Designing a minibinder against a putative N-acetyltransferase

The target is a putative N-acetyltransferase from Nocardiaceae, possibly one domain of a larger protein. Its binding site spans helices, strands and loops, and mixes hydrophobic patches with polar and charged residues.

Target sequence: MSVREAGPADAHRVADLAALTFPLACPPGTQPGDIETFISNVLSAKHFETYIVDPNRTVLLDESAEAQVLGYAMLVFGTPTDSGIRSALSHEPTVEISKLYVRPTEHGGGVAARLMTSALDSARRHGCRGAWLGVNQQNVRAQKFYAKHGFEIAGTKTFVVGDRTHDDYVMQVQL

The starting design is a three-helix minibinder of 64 residues: MSSEEEEQEDLEKAQALLRKILAGMSPEDREEMLENMEEHFFNDDNFFFRIVLLVREIIEELDQ

The predicted pose of the binder on its target:
Amino acid sequence: MSVREAGPADAHRVADLAALTFPLACPPGTQPGDIETFISNVLSAKHFETYIVDPNRTVLLDESAEAQVLGYAMLVFGTPTDSGIRSALSHEPTVEISKLYVRPTEHGGGVAARLMTSALDSARRHGCRGAWLGVNQQNVRAQKFYAKHGFEIAGTKTFVVGDRTHDDYVMQVQL
Amino acid sequence: MSSEEEEQEDLEKAQALLRKILAGMSPEDREEMLENMEEHFFNDDNFFFRIVLLVREIIEELDQ
């Protein structure tokens, strides 16, 4: 098992990881066309094709010995455009850890820790002095995981989906 | 388009599609979907955590 950077040939393998789990959540009788539409519009491989070639992003994969993707992380380098986030951060240059996904069957197996360790090492090699992320305030499990890796709450941010407000913490770590 | 703007658009698409999907289900099937989402999608990734919250919120609205 090893963590490596994704290349353009990996885009569908990364996207397929998330797409594997949505049908498993759906009860029998859910329209297959609705499942397909959700995957193609929300969990799109197209996004990862763009992300992997973007010079300001790095996608990391954790793979089994059989080359099965066990999880992925994504780094987004640069100063955040949101002024509230920018003012909360204390360390520049910075990187956002914008994705950290683990295959459901691999939860608790060290995939998230390997990806996070590799992400922070990559950020250091890119000259970053800090890393940051957003995490929903209700997601206590993820907050504890990030705290184990040195992240601390630096601020808060809200966003709205429809008529519902979702509250995040902005967490950061000094590298 | 920033990473946050892309995620916001994806969450809005997810909400609309999930409303359609869940509206076509019985209350029993909605609860099964939520349980499966919580079992399989609940993880450290903030985007998937937000999708689980959307499912819960939509079910609360539909089952009133």

Binder helix 1 runs past target Phe159 and Phe38, helix 2 covers the stretch from target Thr21 to Pro27, and helix 3 meets the strands carrying target Asn136 and Asp168. The loop between helices 2 and 3 reaches target Leu100. All structures and binding changes described here are computational predictions, not experimental observations. Each variant is built on and compared with the best design so far, called the reference.

1. What does Arg50→Tyr do in binder helix 3? The variant is predicted to bind better and becomes the reference. Arginine lies against target Phe159 and forms a salt bridge with Asp168. Tyrosine keeps the Phe159 contact, hydrogen-bonds to target Asn136 and Asp168, and rests against His166. A ring tipped with a hydroxyl seems to suit this partly aromatic, partly polar surface.

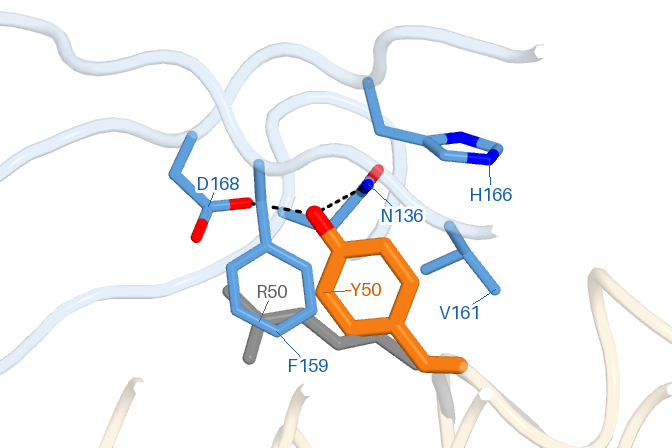
Arg50→Tyr near target Asn136, Phe159, His166 and Asp168, with the old side chain in gray, the new one in orange and target residues in blue. Dashes in these pictures mark polar contacts in a single prediction; the discussion ignores those that don't recur across predictions.

2. How does His40→Leu in binder helix 2 fare? It scores above the reference and is carried forward. Histidine contacts target Leu24, whereas leucine also reaches Thr21 and Ala25. Fuller coverage of this largely nonpolar helical patch may account for the gain.

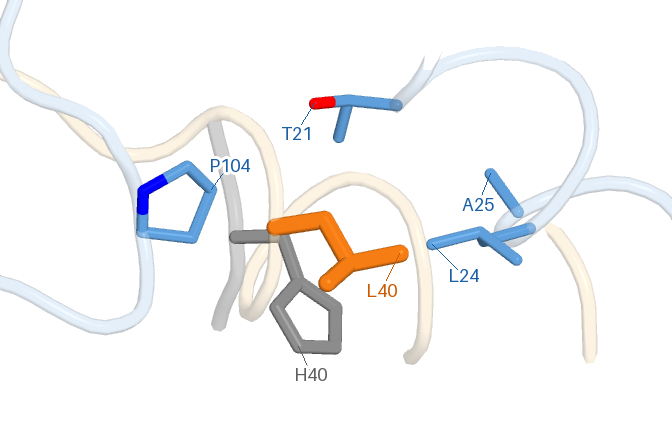
His40→Leu beside target Thr21, Leu24, Ala25 and Pro104.

3. What follows from Leu18→Tyr in binder helix 1? The variant is predicted to bind far worse, so leucine stays. Leucine touches both Phe22 and Phe38 of the target, but tyrosine retains only Phe22. Along the same helix, binder Asp10 loses its hydrogen bond to target His47, and binder Ala14 and Leu17 lose some packing. The larger, more polar side chain probably fits this hydrophobic spot poorly and shifts the helix.

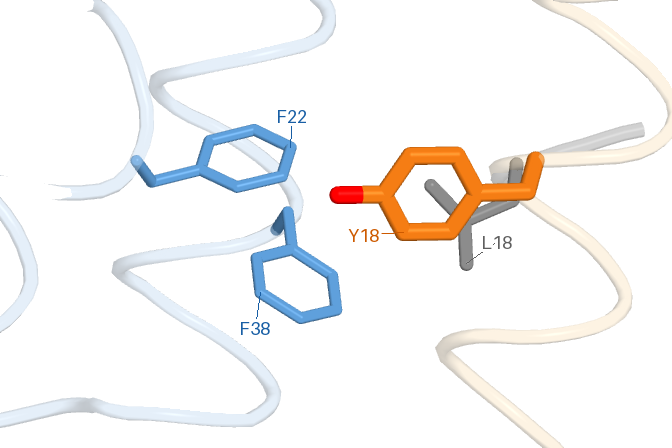
Leu18→Tyr with target Phe22 and Phe38.

4. What about Glu7→Met + Gln8→Arg, early in helix 1? The pair scores above the reference, and both replacements are kept. Glutamate only grazes target Ser98 and Lys99, while glutamine hydrogen-bonds to the backbone of target Val160. That bond goes, and both new side chains settle against target Phe159. Their long, flexible chains plausibly cover the ring well, though neither can be credited alone.

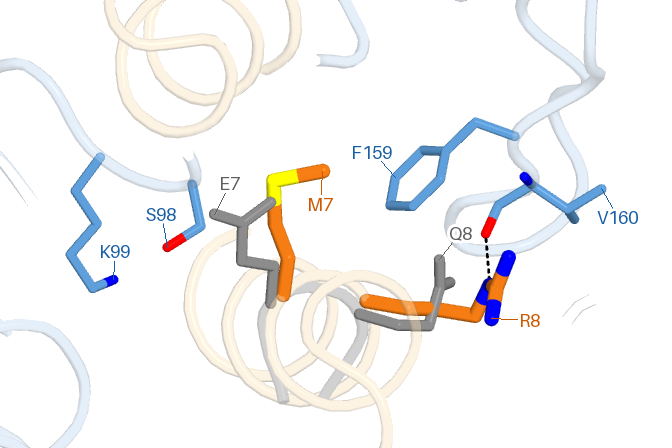
Glu7→Met + Gln8→Arg near target Ser98, Lys99, Phe159 and Val160.

5. What comes of Leu40→Asn + Asp44→Leu, in helix 2 and the following loop? The variant scores about level with the reference and is not adopted. Asparagine largely withdraws from the patch around target Thr21 and Leu24. The new leucine gives up aspartate's salt bridge with target Arg141, but adds contact with Leu100 and preserves the backbone hydrogen bond to Tyr146. A loss at one position may offset a gain at the other, or both may matter little.

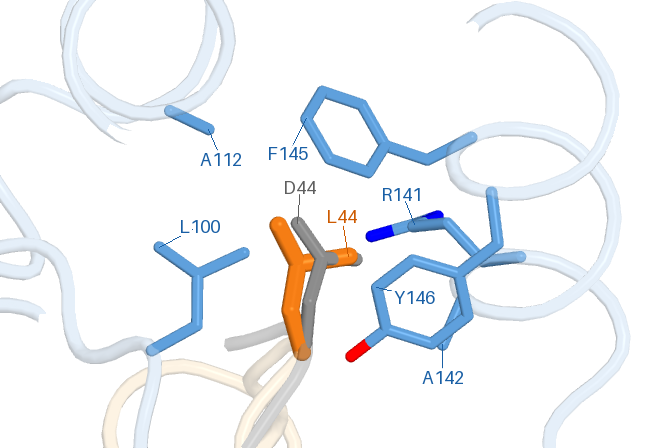
Asp44→Leu among target Leu100, Arg141, Ala142, Phe145 and Tyr146.

6. How does Leu54→Met in helix 3 compare? Predicted binding is essentially unchanged, and the reference stands. Methionine rests against target Val161, which leucine only brushes. Exchanging one hydrophobic side chain for a longer one apparently adds little here.

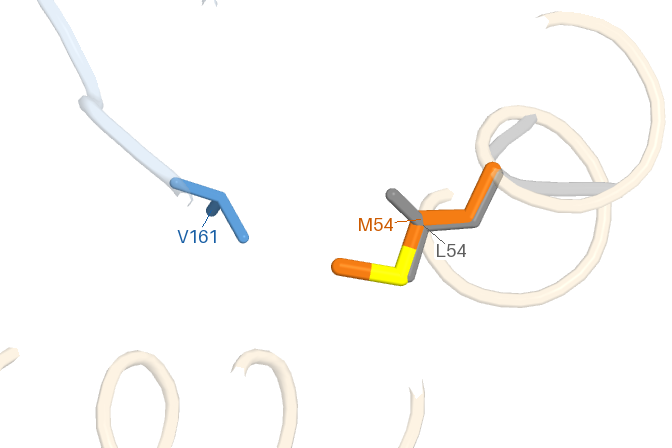
Leu54→Met next to target Val161.

7. What is the effect of Phe49→Tyr, also in helix 3? It scores about the same, so phenylalanine remains. The original ring lies along target Asn136, Gln138 and Asn139, and tyrosine keeps contact with the two asparagines. Its hydroxyl finds no hydrogen bond to the target, which may be why it brings no benefit despite the polar surroundings.

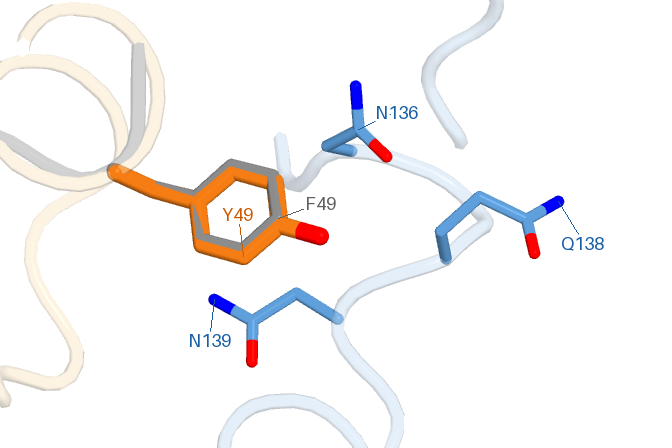
Phe49→Tyr alongside target Asn136, Gln138 and Asn139.

8. Where does Asn36→Leu + Asn43→His, in helix 2 and the loop after it, lead? The variant is predicted to bind about as well as the reference, and neither replacement is kept. Leucine still touches target Ala25 but cannot make asparagine's side-chain hydrogen bond to its backbone. Histidine leans on target Arg141, where binder Asn43 makes only glancing contact. These small changes may balance out.

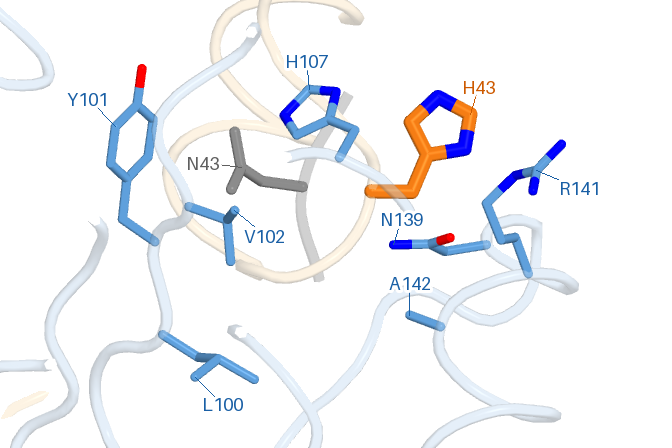
Asn43→His near target Tyr101, His107, Asn139 and Arg141.

9. What happens with Ile21→Met in helix 1 + Asn43→Gly in the loop? The variant is predicted to bind better and becomes the reference. Methionine retains isoleucine's contacts with target Phe22 and Asp34 and extends to Thr30. Glycine replaces a scarcely engaged residue, and its backbone hydrogen-bonds to target Asn139, while neighbouring binder Asp44 gains contact with target Leu100. Longer reach, a more adaptable loop or both could be responsible.

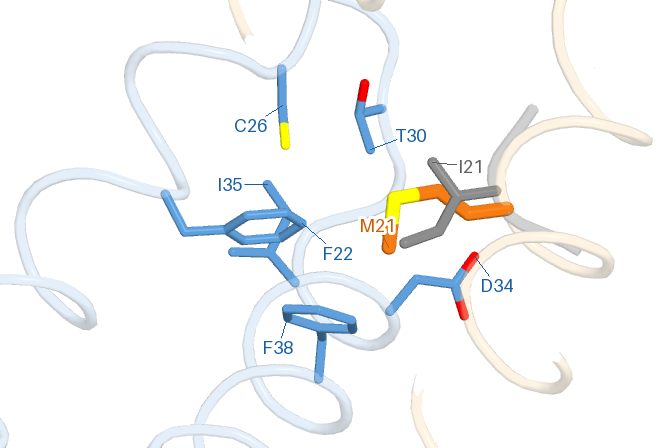
Ile21→Met among target Phe22, Thr30, Asp34 and Phe38.

10. How does Met7→Tyr in helix 1 + Asp29→Phe in helix 2 turn out? It scores far below the reference and is dropped. Each ring meets the same target residue as its predecessor, Phe159 for tyrosine and Pro27 for phenylalanine. Elsewhere, binder Glu4, Met21 and Phe41 lose packing against target Lys157, Thr30 and Ala18, respectively. The added bulk may disturb how the binder sits, but the two effects cannot be separated.

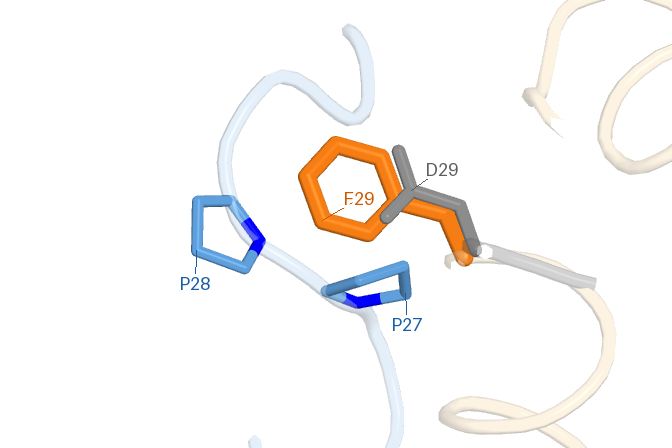
Asp29→Phe beside target Pro27 and Pro28.

11. What does Asp45→Ser do in the loop before helix 3? It is predicted to bind worse, so aspartate stays. Both residues pair backbone to backbone with target Leu100, but aspartate also packs there and hydrogen-bonds to that backbone through its side chain. With serine, the bond from binder Gly43 to target Asn139 disappears too. Serine is probably too short to anchor the loop in the same way.

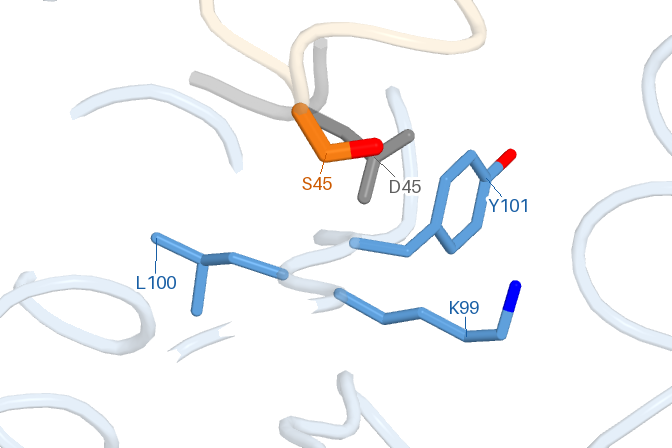
Asp45→Ser with target Lys99, Leu100 and Tyr101.

12. What about Met7→Thr + Met21→Val, both in helix 1? The pair scores far below the reference, which keeps its methionines. Threonine still touches target Phe159, but valine loses Phe22 and Thr30 and holds only Asp34. Hydrogen bonds to target Tyr51, Asn139 and Asp168 are lost elsewhere, despite some new packing. Short, beta-branched residues reach less far and favor helices less than methionine, so either replacement could contribute.

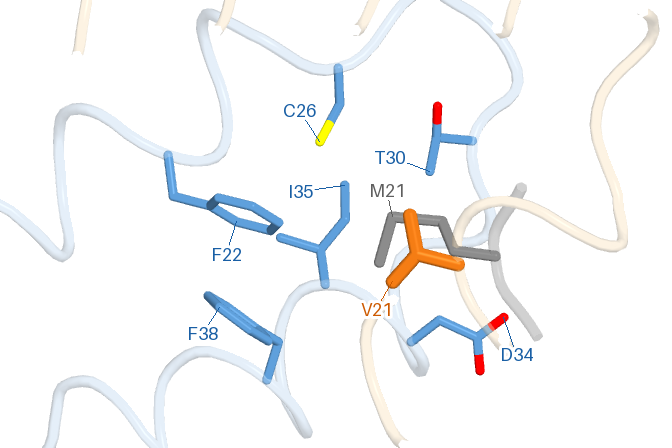
Met21→Val among target Phe22, Thr30, Asp34 and Phe38.

13. What results from the charge reversal Glu32→Lys in helix 2? Predicted binding hardly moves, and glutamate is retained. It lies against target Pro27, whereas lysine has no lasting contact with the target. Neither that contact nor the sign of the charge appears to matter much.

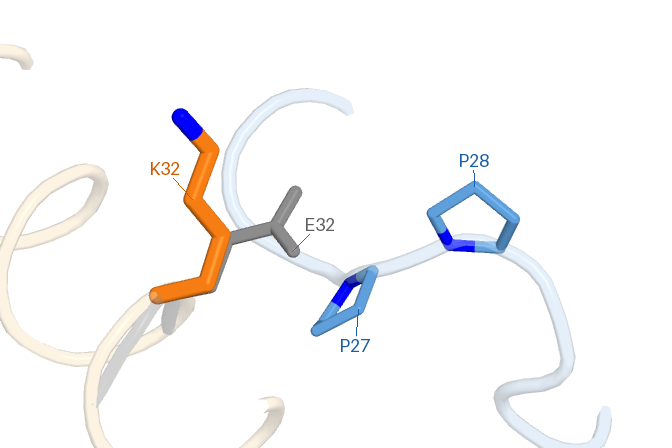
Glu32→Lys near target Pro27 and Pro28.

14. How does Met33→Tyr, one residue along, fare? It scores below the reference and is set aside. Methionine spans target Phe22 and Pro27. Tyrosine lies along Ala25, Cys26 and Pro27 instead and lets go of Phe22. Reaching that hydrophobic ring seems more valuable than spreading over the adjacent residues.

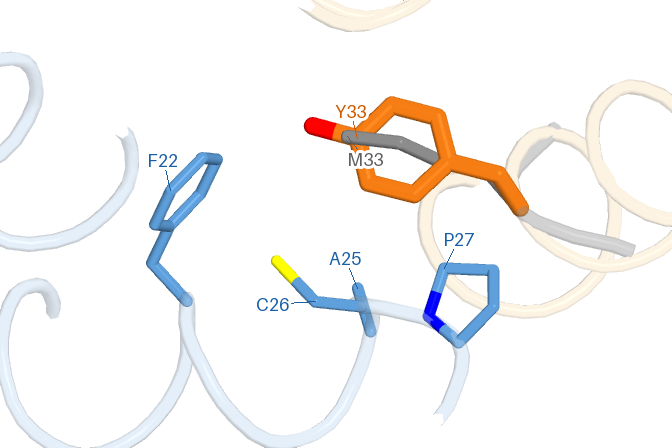
Met33→Tyr with target Phe22, Ala25, Cys26 and Pro27.

15. What comes of Ala14→Ile in helix 1 + Tyr50→Trp in helix 3? The variant is predicted to bind far worse and is not kept. Isoleucine adds bulk against target Phe38 and Val42, which alanine already reaches. Tryptophan touches target Phe159, Val161 and His166 but forfeits tyrosine's hydrogen bonds to Asn136 and Asp168. Crowding at the first position and the missing hydroxyl at the second are both plausible causes.

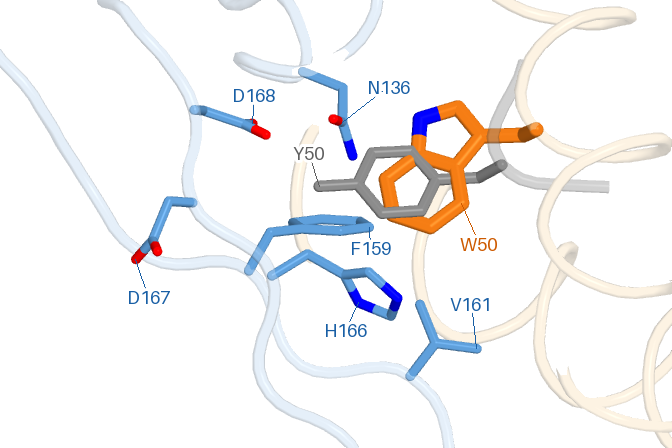
Tyr50→Trp near target Asn136, Phe159, Val161, His166 and Asp168.

16. What happens with Ser2→Trp near the binder's N-terminus + Leu40→Glu in helix 2? The pair scores far below the reference and is discarded. Serine only skims target Thr81, while tryptophan meets Arg57. Glutamate keeps leucine's contact with target Thr21 but loses Leu24, Ala25 and Pro104. Asparagine also loses packing here in variant 5 without an overall penalty, so a charge on this nonpolar patch may be the greater problem, although tryptophan could also be responsible.

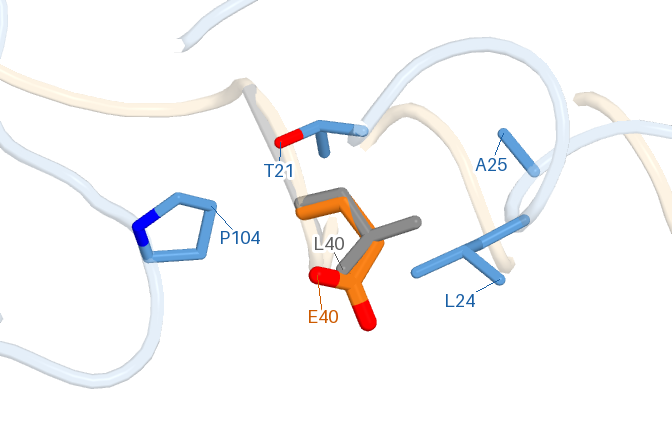
Leu40→Glu beside target Thr21, Leu24, Ala25 and Pro104.

The best design overall is variant 9, which carries Glu7→Met + Gln8→Arg + Ile21→Met + His40→Leu + Asn43→Gly + Arg50→Tyr. It is predicted to bind far better than the starting design, and its interface is modelled with confidence.

Final sequence: MSSEEEMREDLEKAQALLRKMLAGMSPEDREEMLENMEELFFGDDNFFFYIVLLVREIIEELDQ

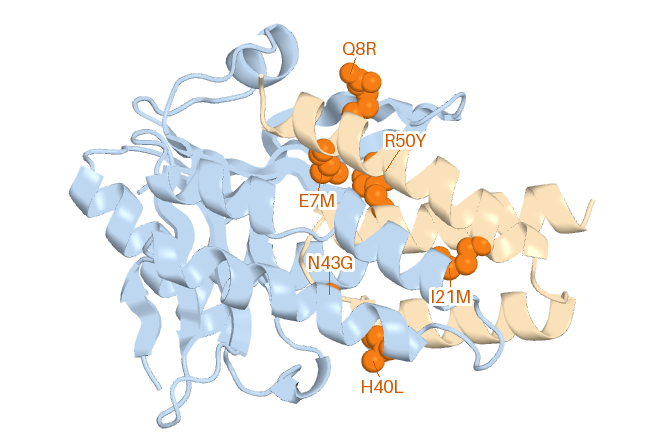
The whole final complex, with the target in pale blue, the binder in pale orange and the side chains that differ from the start as orange spheres.

For this target, the predictions favor aliphatic side chains on the helical part of the site: binder Leu18, Met21 and Met33 around target Phe22, and binder Leu40 over target Thr21, Leu24 and Ala25. On the strands, they favor binder Tyr50, which combines ring packing with hydrogen bonds to target Asn136 and Asp168, and the long side chains of binder Met7 and Arg8 together on target Phe159. In the binder loop, they favor Asp45 as a polar anchor to target Leu100, along with Gly43, whose gain is seen only together with Met21. Binder positions 32, 49 and 54 tolerate the replacements tried.

The predictions disfavor tyrosine at binder positions 18 and 33 and serine at 45. With less certainty, because the evidence comes from pairs, they also argue against short, branched residues at 7 and 21, extra bulk at 2, 7, 14 and 29, a negative charge at 40, and tryptophan at 50.